# Designing a minibinder for a universal stress protein

The target is a universal stress protein from Hyphomicrobiales, or possibly one domain of it. Its sequence is: MYKHILLPTDGSDLSKAAVKHGIELAKTIGARVTALVVSTPLNSLVVDPSVVSSALDQYKALVAEQTAKYLDNVRNNALKAGVECSALCIEHDKPYEAIVDTAKKQGCDLVVMASHGLRGVSAILGSETLKVLTHTSVPILVYR

We start from this 64-residue minibinder: MRLADIFRNFPIPGLRIAEIFASNGIEWEFFARTKEDMNKFINTLVGILREKGIDYKIRVYEFR

Structure prediction before any mutation:
Amino acid sequence: MYKHILLPTDGSDLSKAAVKHGIELAKTIGARVTALVVSTPLNSLVVDPSVVSSALDQYKALVAEQTAKYLDNVRNNALKAGVECSALCIEHDKPYEAIVDTAKKQGCDLVVMASHGLRGVSAILGSETLKVLTHTSVPILVYR
Amino acid sequence: MRLADIFRNFPIPGLRIAEIFASNGIEWEFFARTKEDMNKFINTLVGILREKGIDYKIRVYEFR
Repeated sequence: MYKHILLPTDGSDLSKAAVKHGIELAKTIGARVTALVVSTPLNSLVVDPSVVSSALDQYKALVAEQTAKYLDNVRNNALKAGVECSALCIEHDKPYEAIVDTAKKQGCDLVVMASHGLRGVSAILGSETLKVLTHTSVPILVYR
Repeated sequence: MRLADIFRNFPIPGLRIAEIFASNGIEWEFFARTKEDMNKFINTLVGILREKGIDYKIRVYEFR
């Protein structure tokens, strides 16, 4: 029986649904969950340092606020379901690496994730999921 | 395109995939590297679906 489920999310509607179904599964089988948000660093462009600094501060504050709201909601839903829940936010330019590493470090025996997320132009169906599948032997349940 | 279709063209030896279609409209794909992990999941999921009275179809693929 699974004991510790990793629930990665990028904030997309599909990934939020995957988290909800993952909590329901955890409730049914008596597992605990770790919710994981992976955020992308702002290292993609070089712009005027004064403009970049102000824009970066405002963007970071917005992302942190949205991430906190997501994770508070997940914790509250897990609490209501009687499911032990930890929540992590990790900044990483390769979300699949953060997911694989977190599953290993936290001792997760199952990953529940969406088939796709918000990343990029969303043209590459399942690319993040595919990379997770090819980089770990932990069983993976993909929600569509 | 389902993820199982991708792995038909680029197989990972030993990979097992279950496609699950439930009558309540939920669809999953489960990926495991061992028969034991696949059987463990299938038994768990089937038990849950039977308890809830949800009909389902499961297709299982193995790549060698």

The site centres on the target's last strand, I140 to Y143, flanked by P139 and R144. Around it lie the target's M1 and Y2, a helix carrying H21 to I29, and a largely hydrophobic patch including L125, L130 and L133. The binder pairs its second strand with that target strand and sets a helix on either side.

All structures and binding outcomes here are computer predictions, not measurements. Each design makes replacements in the parent, the best binder up to that point.

## Design 1: L3->E and F30->Q

Problem: Would the L3->E, F30->Q variant bind less well than the parent?

Solution: Yes, far less well, the prediction says. In the parent, binder L3 rests on target V142, and binder F30 covers target P139, I140 and L141. The variant cannot be placed reliably, plausibly because polar groups now face greasy surfaces.

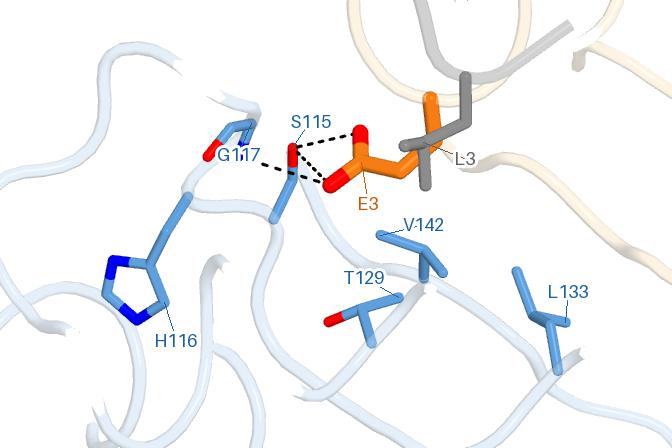
L3->E near target T129, L133 and V142, with the old side chain gray, the new one orange and target residues blue. Throughout, dashed lines are the polar contacts of just the one model drawn; the description keeps to bonds found in a majority of the models.

## Design 2: E29->F, F30->Y and K40->M

Problem: Would you expect E29->F, F30->Y and K40->M to loosen the binder's hold?

Solution: Yes, the predicted hold loosens. Binder F29 keeps its backbone hydrogen bond to target V142 but cannot form the salt bridge to target R144. Binder Y30 hydrogen-bonds to target Y2 while losing I140, and binder M40 keeps the lysine's partners. Either loss could be responsible.

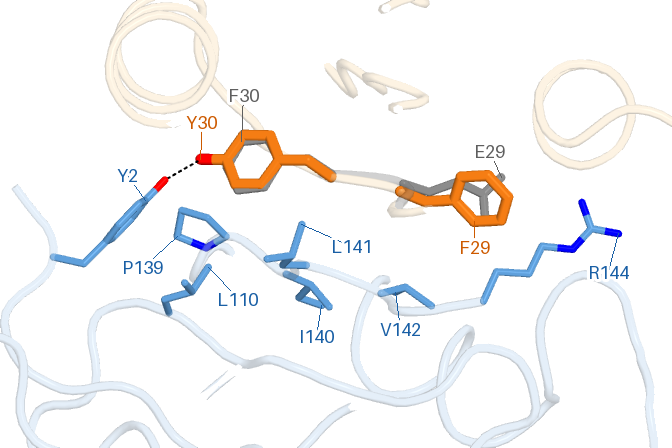
F30->Y and E29->F beside target Y2, I140, V142 and R144.

## Design 3: D37->S and K52->W

Problem: How do D37->S and K52->W affect recognition of the target?

Solution: Predicted recognition is essentially the same. Binder W52, on the second helix, reaches target E24 and T28, where lysine had no lasting contact. Binder S37 only grazes target P139, which aspartate leaned on. Gain and loss may cancel, and the parent stays.

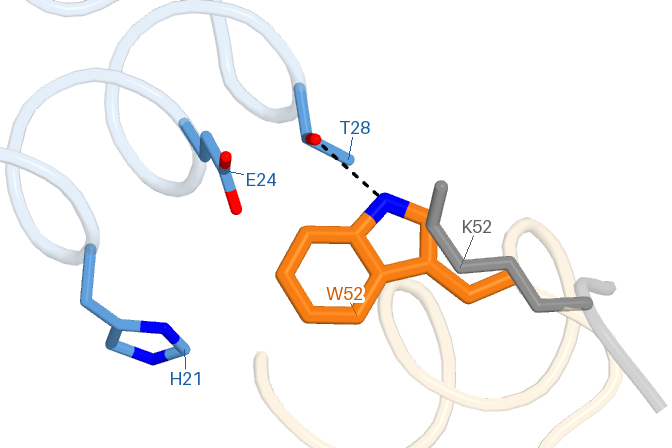
K52->W beside target H21, E24 and T28.

## Design 4: F7->N, F31->Y and F41->H

Problem: Would the F7->N, F31->Y, F41->H variant bind less well?

Solution: Yes, modelled binding is much poorer, with no dependable placement. In the parent, these phenylalanines meet target L130, L133, V142 and L141, among others. Each replacement adds polarity against hydrophobic partners, though we cannot tell which matters most.

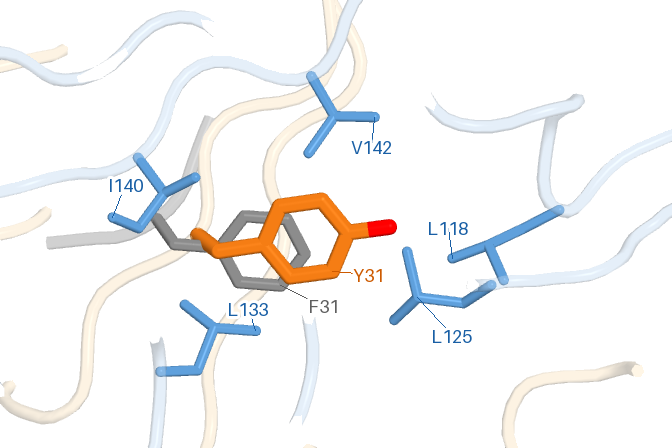
F31->Y among target L125, L133, I140 and V142.

## Design 5: F7->Y and E27->Q

Problem: Should F7->Y and E27->Q loosen the hold?

Solution: No, the computed hold is about unchanged. In the binder's first helix, Y7 trades target L130, L133 and T134 for L125. Binder Q27 keeps its backbone hydrogen bond to target R144 and now rests against it too. Both positions seem to have some latitude, but neither replacement is kept.

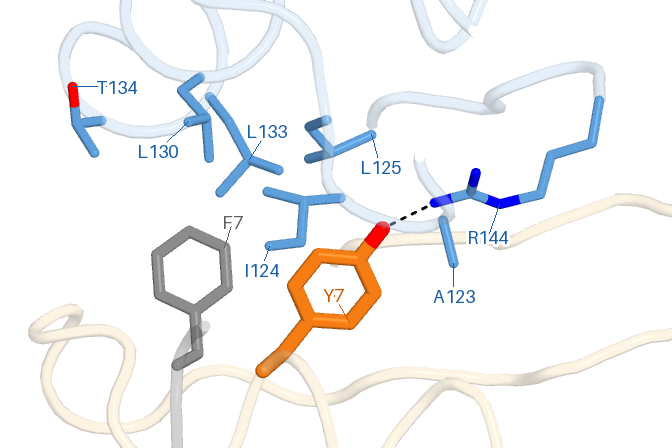
F7->Y near target L125, L130, L133 and T134.

## Design 6: R2->A and F30->L

Problem: What do R2->A and F30->L do to recognition?

Solution: Recognition is predicted to suffer. Binder A2 removes a positive charge near target R144, which ought to be harmless. Binder L30, however, reaches only target L141, giving up P139 and I140. Losing the ring's broad coverage is the likelier cause.

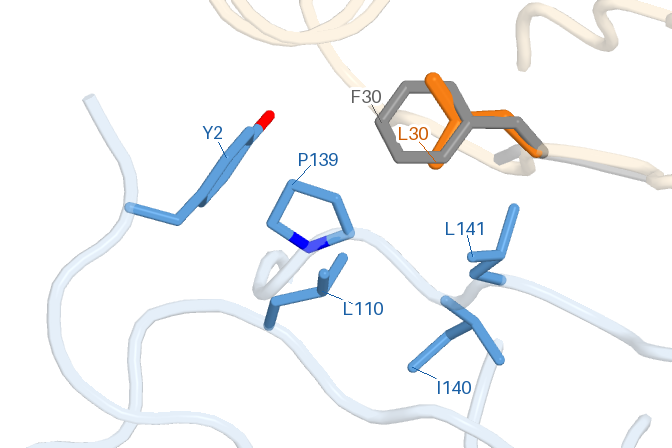
F30->L beside target P139, I140 and L141.

## Design 7: F7->K, R33->G and T44->F

Problem: Would the F7->K, R33->G, T44->F variant bind less well?

Solution: Yes, predicted binding falls sharply. Binder K7 leaves the target's hydrophobic patch. In the loop after the pairing strand, binder G33 loses arginine's hydrogen bonds to the backbone of target L133 and T136. Binder F44 meets target M1 and I29 more fully, apparently without making up the difference.

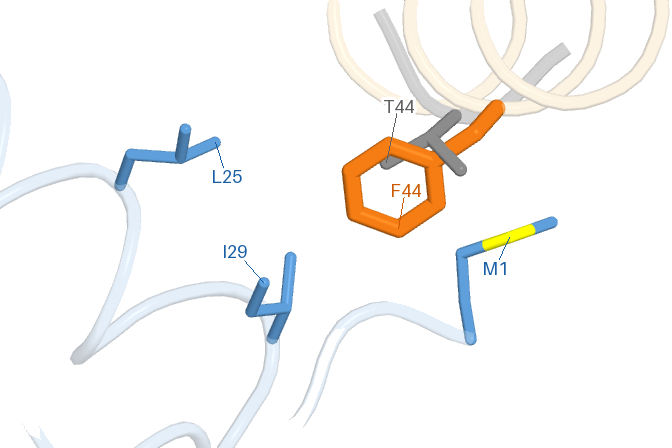
T44->F beside target M1, L25 and I29.

## Design 8: I26->V, W28->M and V60->I

Problem: Would you expect I26->V, W28->M and V60->I to loosen the hold?

Solution: No, the predicted hold tightens, and this becomes the parent. On the pairing strand, binder V26 keeps target Y143 but loses H21. Binder M28 keeps target L141, where tryptophan also reached V142 and Y143. Binder position 60 stays off the interface. The contacts do not explain the gain, though slimmer side chains might let the strands settle together more easily.

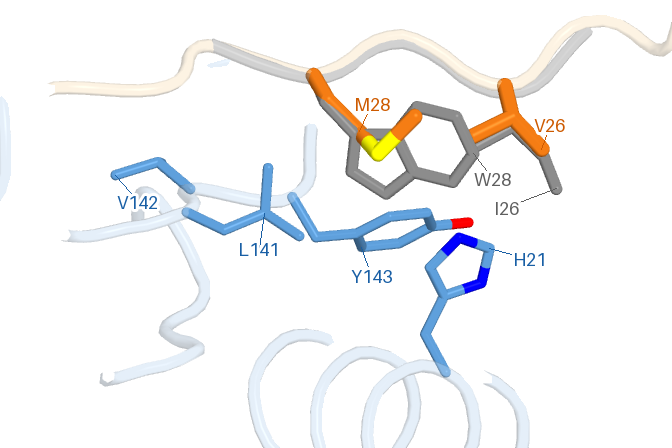
W28->M and I26->V beside target H21, L141, V142 and Y143.

## Design 9: M1->V, K40->M and F41->V

Problem: How do M1->V, K40->M and F41->V change recognition?

Solution: Modelled recognition suffers badly. Binder V1 remains peripheral, and binder M40 still touches target M1 and Y2. Binder V41 keeps target Y2 but loses L141. Although binder L45 picks up that leucine, the missing ring looks like the main cost.

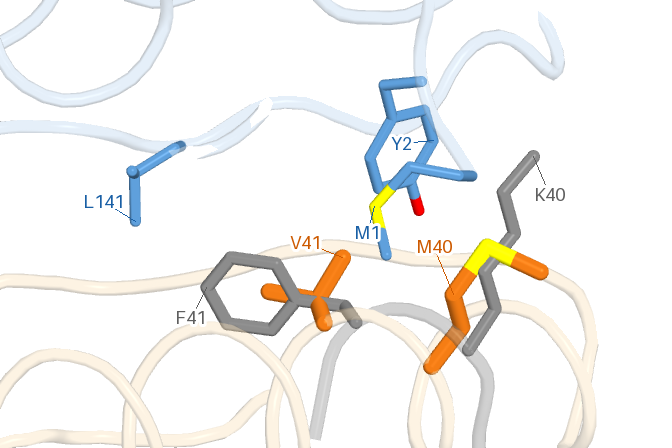
K40->M and F41->V beside target M1, Y2 and L141.

## Design 10: M1->P, L3->Y and F7->L

Problem: Would the M1->P, L3->Y, F7->L variant bind less well?

Solution: No, it is predicted to bind better, and becomes the parent. Binder Y3 retains target L125 and V142, adds T129 and L130, and hydrogen-bonds to the G126 backbone. Binder L7 largely withdraws from target L130 and L133, while binder P1 only brushes target R144. Tyrosine's broad ring and polar tip may drive the gain, but it is not tested alone.

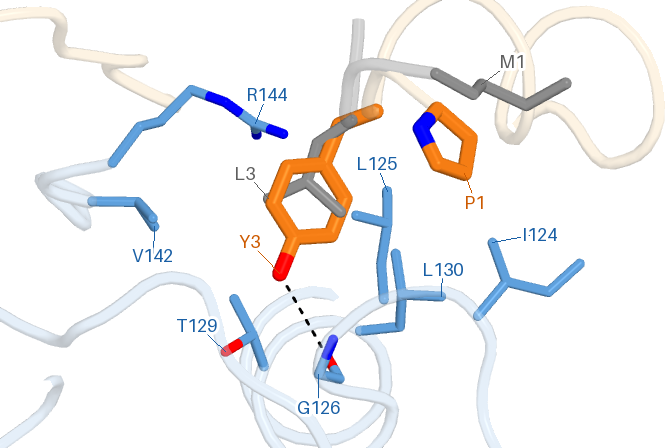
L3->Y and M1->P near target L125, G126, L130 and R144.

## Design 11: F30->R and F31->Y

Problem: Should F30->R and F31->Y loosen the hold?

Solution: Yes, the computed hold loosens greatly, and no trustworthy complex emerges. The parent's rings lie on opposite faces of the paired strands, F30 against target P139 to L141 and F31 against target L133, I140 and V142. Burying a charge or hydroxyl there is probably costly.

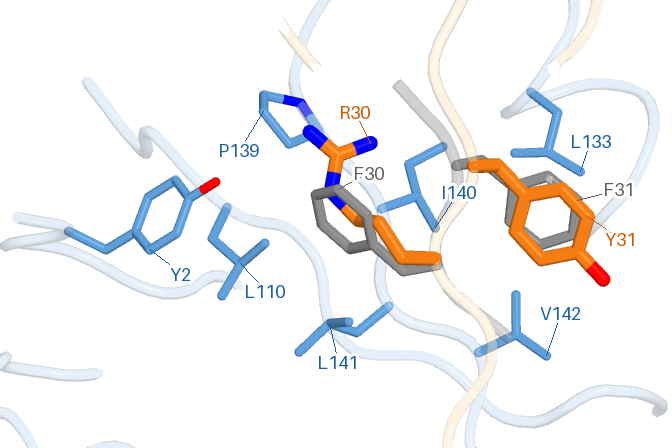
F31->Y and F30->R around target L133 and P139 to V142.

## Design 12: R16->Y and T44->I

Problem: What is the effect of R16->Y and T44->I on recognition?

Solution: Predicted recognition improves, and both replacements carry forward. Binder position 16, in the first strand, has no persistent target contact either way. Binder I44 sits against target M1 and Y2, where threonine only skimmed M1 and I29. Swapping a hydroxyl for hydrocarbon plausibly suits this corner, though Y16 could help indirectly.

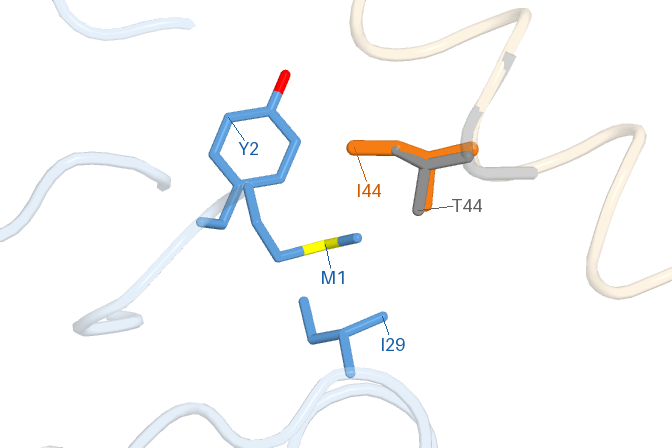
T44->I beside target M1, Y2 and I29.

## Design 13: F30->Y, R33->W and I44->T

Problem: Would the F30->Y, R33->W, I44->T variant bind less well?

Solution: Yes, less well in the prediction. Binder Y30 again gains a hydrogen bond to target Y2 and loses I140, while binder T44 loses target Y2. Binder W33 keeps arginine's partners and adds a bond to the target T136 backbone, so suspicion falls on the other two.

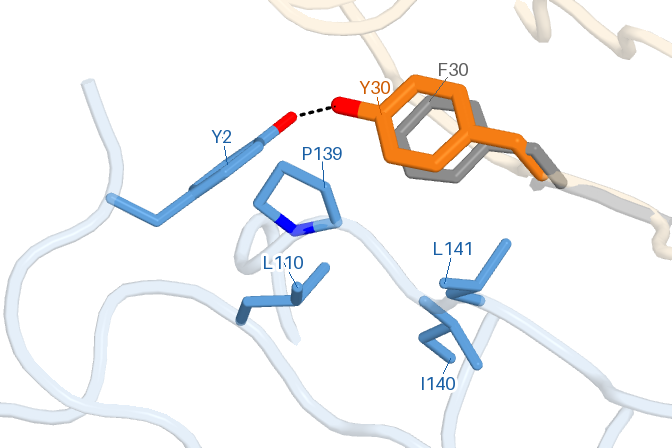
F30->Y beside target Y2, P139, I140 and L141.

## Design 14: D37->Q, F41->Y and I44->L

Problem: Would you expect D37->Q, F41->Y and I44->L to loosen the hold?

Solution: Yes, the modelled hold is far looser. Binder Q37 and Y41 hydrogen-bond to the backbone of target S137 and D109, respectively. But Y41 leaves target L141, and binder L44 shifts from target M1 and Y2 to I29. New hydrogen bonds seem a poor trade for that packing.

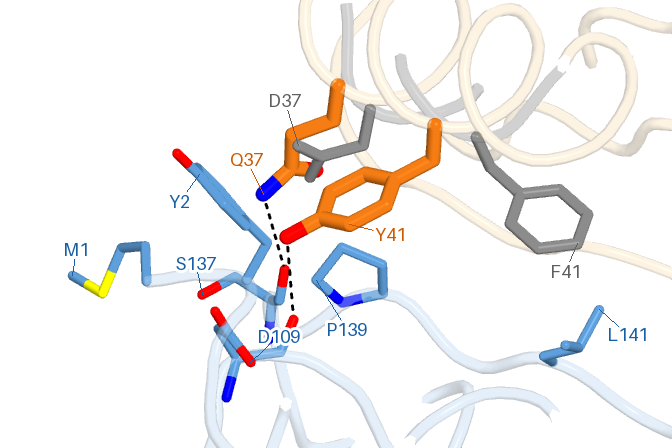
F41->Y and D37->Q near target D109, S137, P139 and L141.

## Design 15: M28->F, E29->F and I44->Y

Problem: How do M28->F, E29->F and I44->Y affect recognition?

Solution: Computed recognition drops steeply. Binder F28 keeps target L141 and Y143, but binder F29 forfeits the salt bridge to target R144, and binder Y44 exchanges target Y2 for I29. Binder F30 also loses target I140, suggesting that the added rings disturb the fit.

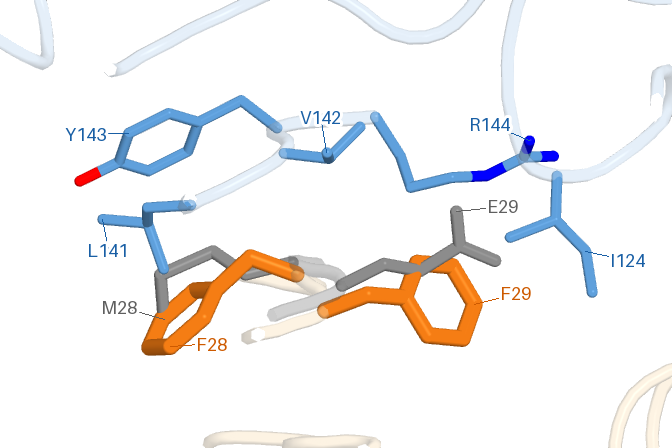
E29->F and M28->F beside target L141, Y143 and R144.

## Design 16: Y3->P, F31->H and F41->H

Problem: Would the Y3->P, F31->H, F41->H variant bind less well?

Solution: Yes, predicted binding is far weaker, and its position is uncertain. Proline removes the ring against target L125 and may distort the binder's first helix. The histidines bring polar rings where phenylalanines met target L133, V142 and L141.

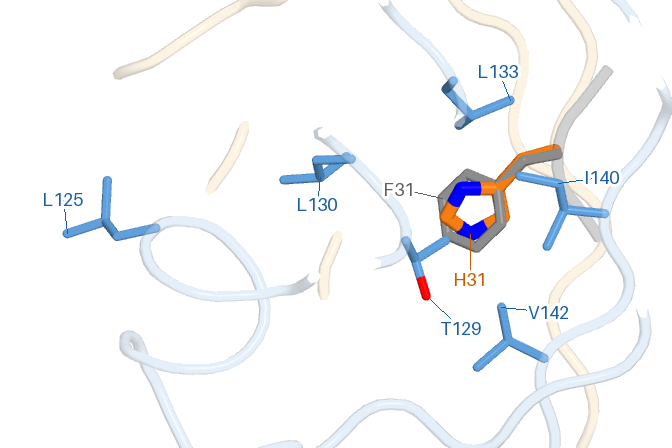
F31->H among target L125, L133, I140 and V142.

## Design 17: I12->A and K40->A

Problem: Should I12->A and K40->A loosen the hold?

Solution: No, the predicted hold barely changes. Binder loop residue 12 releases target L133, and binder residue 40 releases target M1 and Y2. These contacts appear dispensable, perhaps helped by binder F10 reaching target T134. The parent stays.

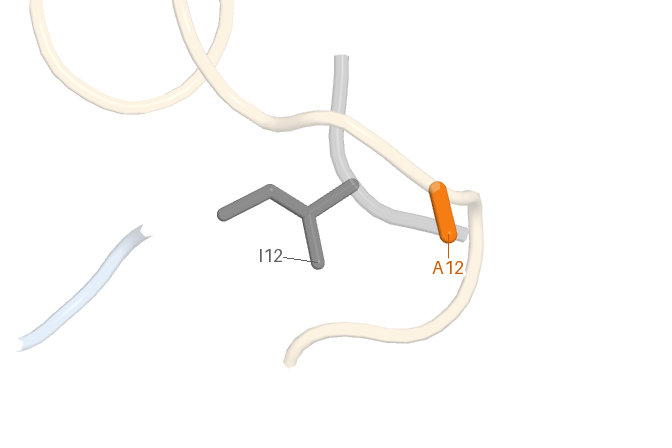
I12->A with the old binder laid onto the new pose, and no target residue near enough to draw.

## Design 18: E27->R, F41->Y and I44->F

Problem: What do E27->R, F41->Y and I44->F do to recognition?

Solution: Modelled recognition suffers greatly. Binder R27 keeps its backbone bond to target R144 but no longer rests against it, possibly through charge repulsion. Binder Y41 keeps target L141 this time but loses Y2. Binder F44 retains isoleucine's partners, though its bulk may crowd position 41.

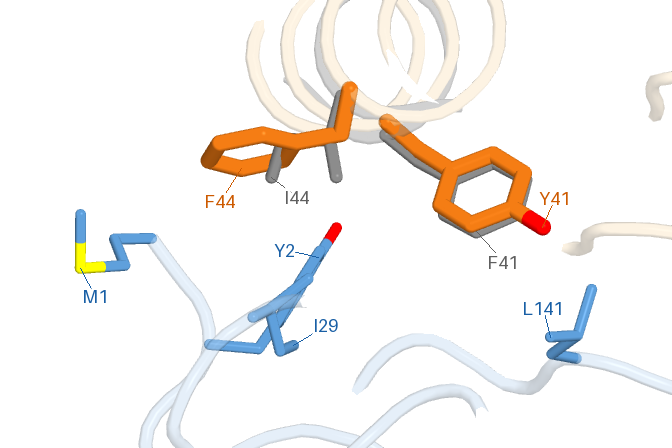
I44->F and F41->Y beside target M1, Y2, I29 and L141.

## Design 19: Y3->S, I12->T and F30->W

Problem: Would the Y3->S, I12->T, F30->W variant bind less well?

Solution: Yes, much less well by prediction. Binder S3 swaps target L125 for a hydrogen bond to R144, binder T12 loses target L133, and binder W30 loses target I140. Since position 12 tolerated alanine, positions 3 and 30 are the likelier causes.

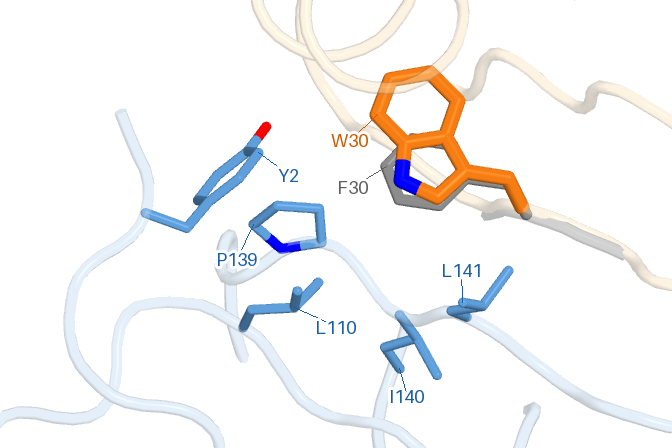
F30->W beside target Y2, P139, I140 and L141.

## The final binder

Design 12 is the best overall, combining its replacements with those of designs 8 and 10. It is predicted to bind far better than the start, with a confidently modelled interface.

Its sequence is: PRYADILRNFPIPGLYIAEIFASNGVEMEFFARTKEDMNKFINILVGILREKGIDYKIRIYEFR

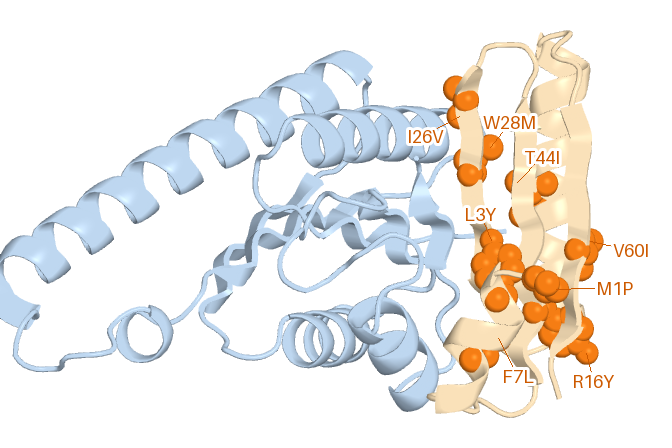
The final complex, with the target pale blue, the binder pale orange and side chains that differ from the start as orange spheres.

## What this target wants

Replacements always came in groups, so preferences at single positions are inferences. The predictions favor a binder strand whose residues 27, 29 and 31 make backbone hydrogen bonds to target R144, V142 and I140. They favor phenylalanine at binder 30, 31 and 41, covering target P139 to V142, L133 and Y2. Every design that changes one of these rings fares worse, even with another aromatic.

Around that core, the favored binder has E29 for the salt bridge to target R144, Y3 against target L125, and I44 against target M1 and Y2. Moderate hydrophobic side chains suit binder 26 and 28, and R33 supplies a hydrogen bond to the target L133 backbone. Binder positions 7, 12 and 40 look more forgiving.

The predictions argue against polar or charged groups on the central hydrophobic contacts, large rings at binder 29 or 44, and giving up close packing for an extra hydrogen bond.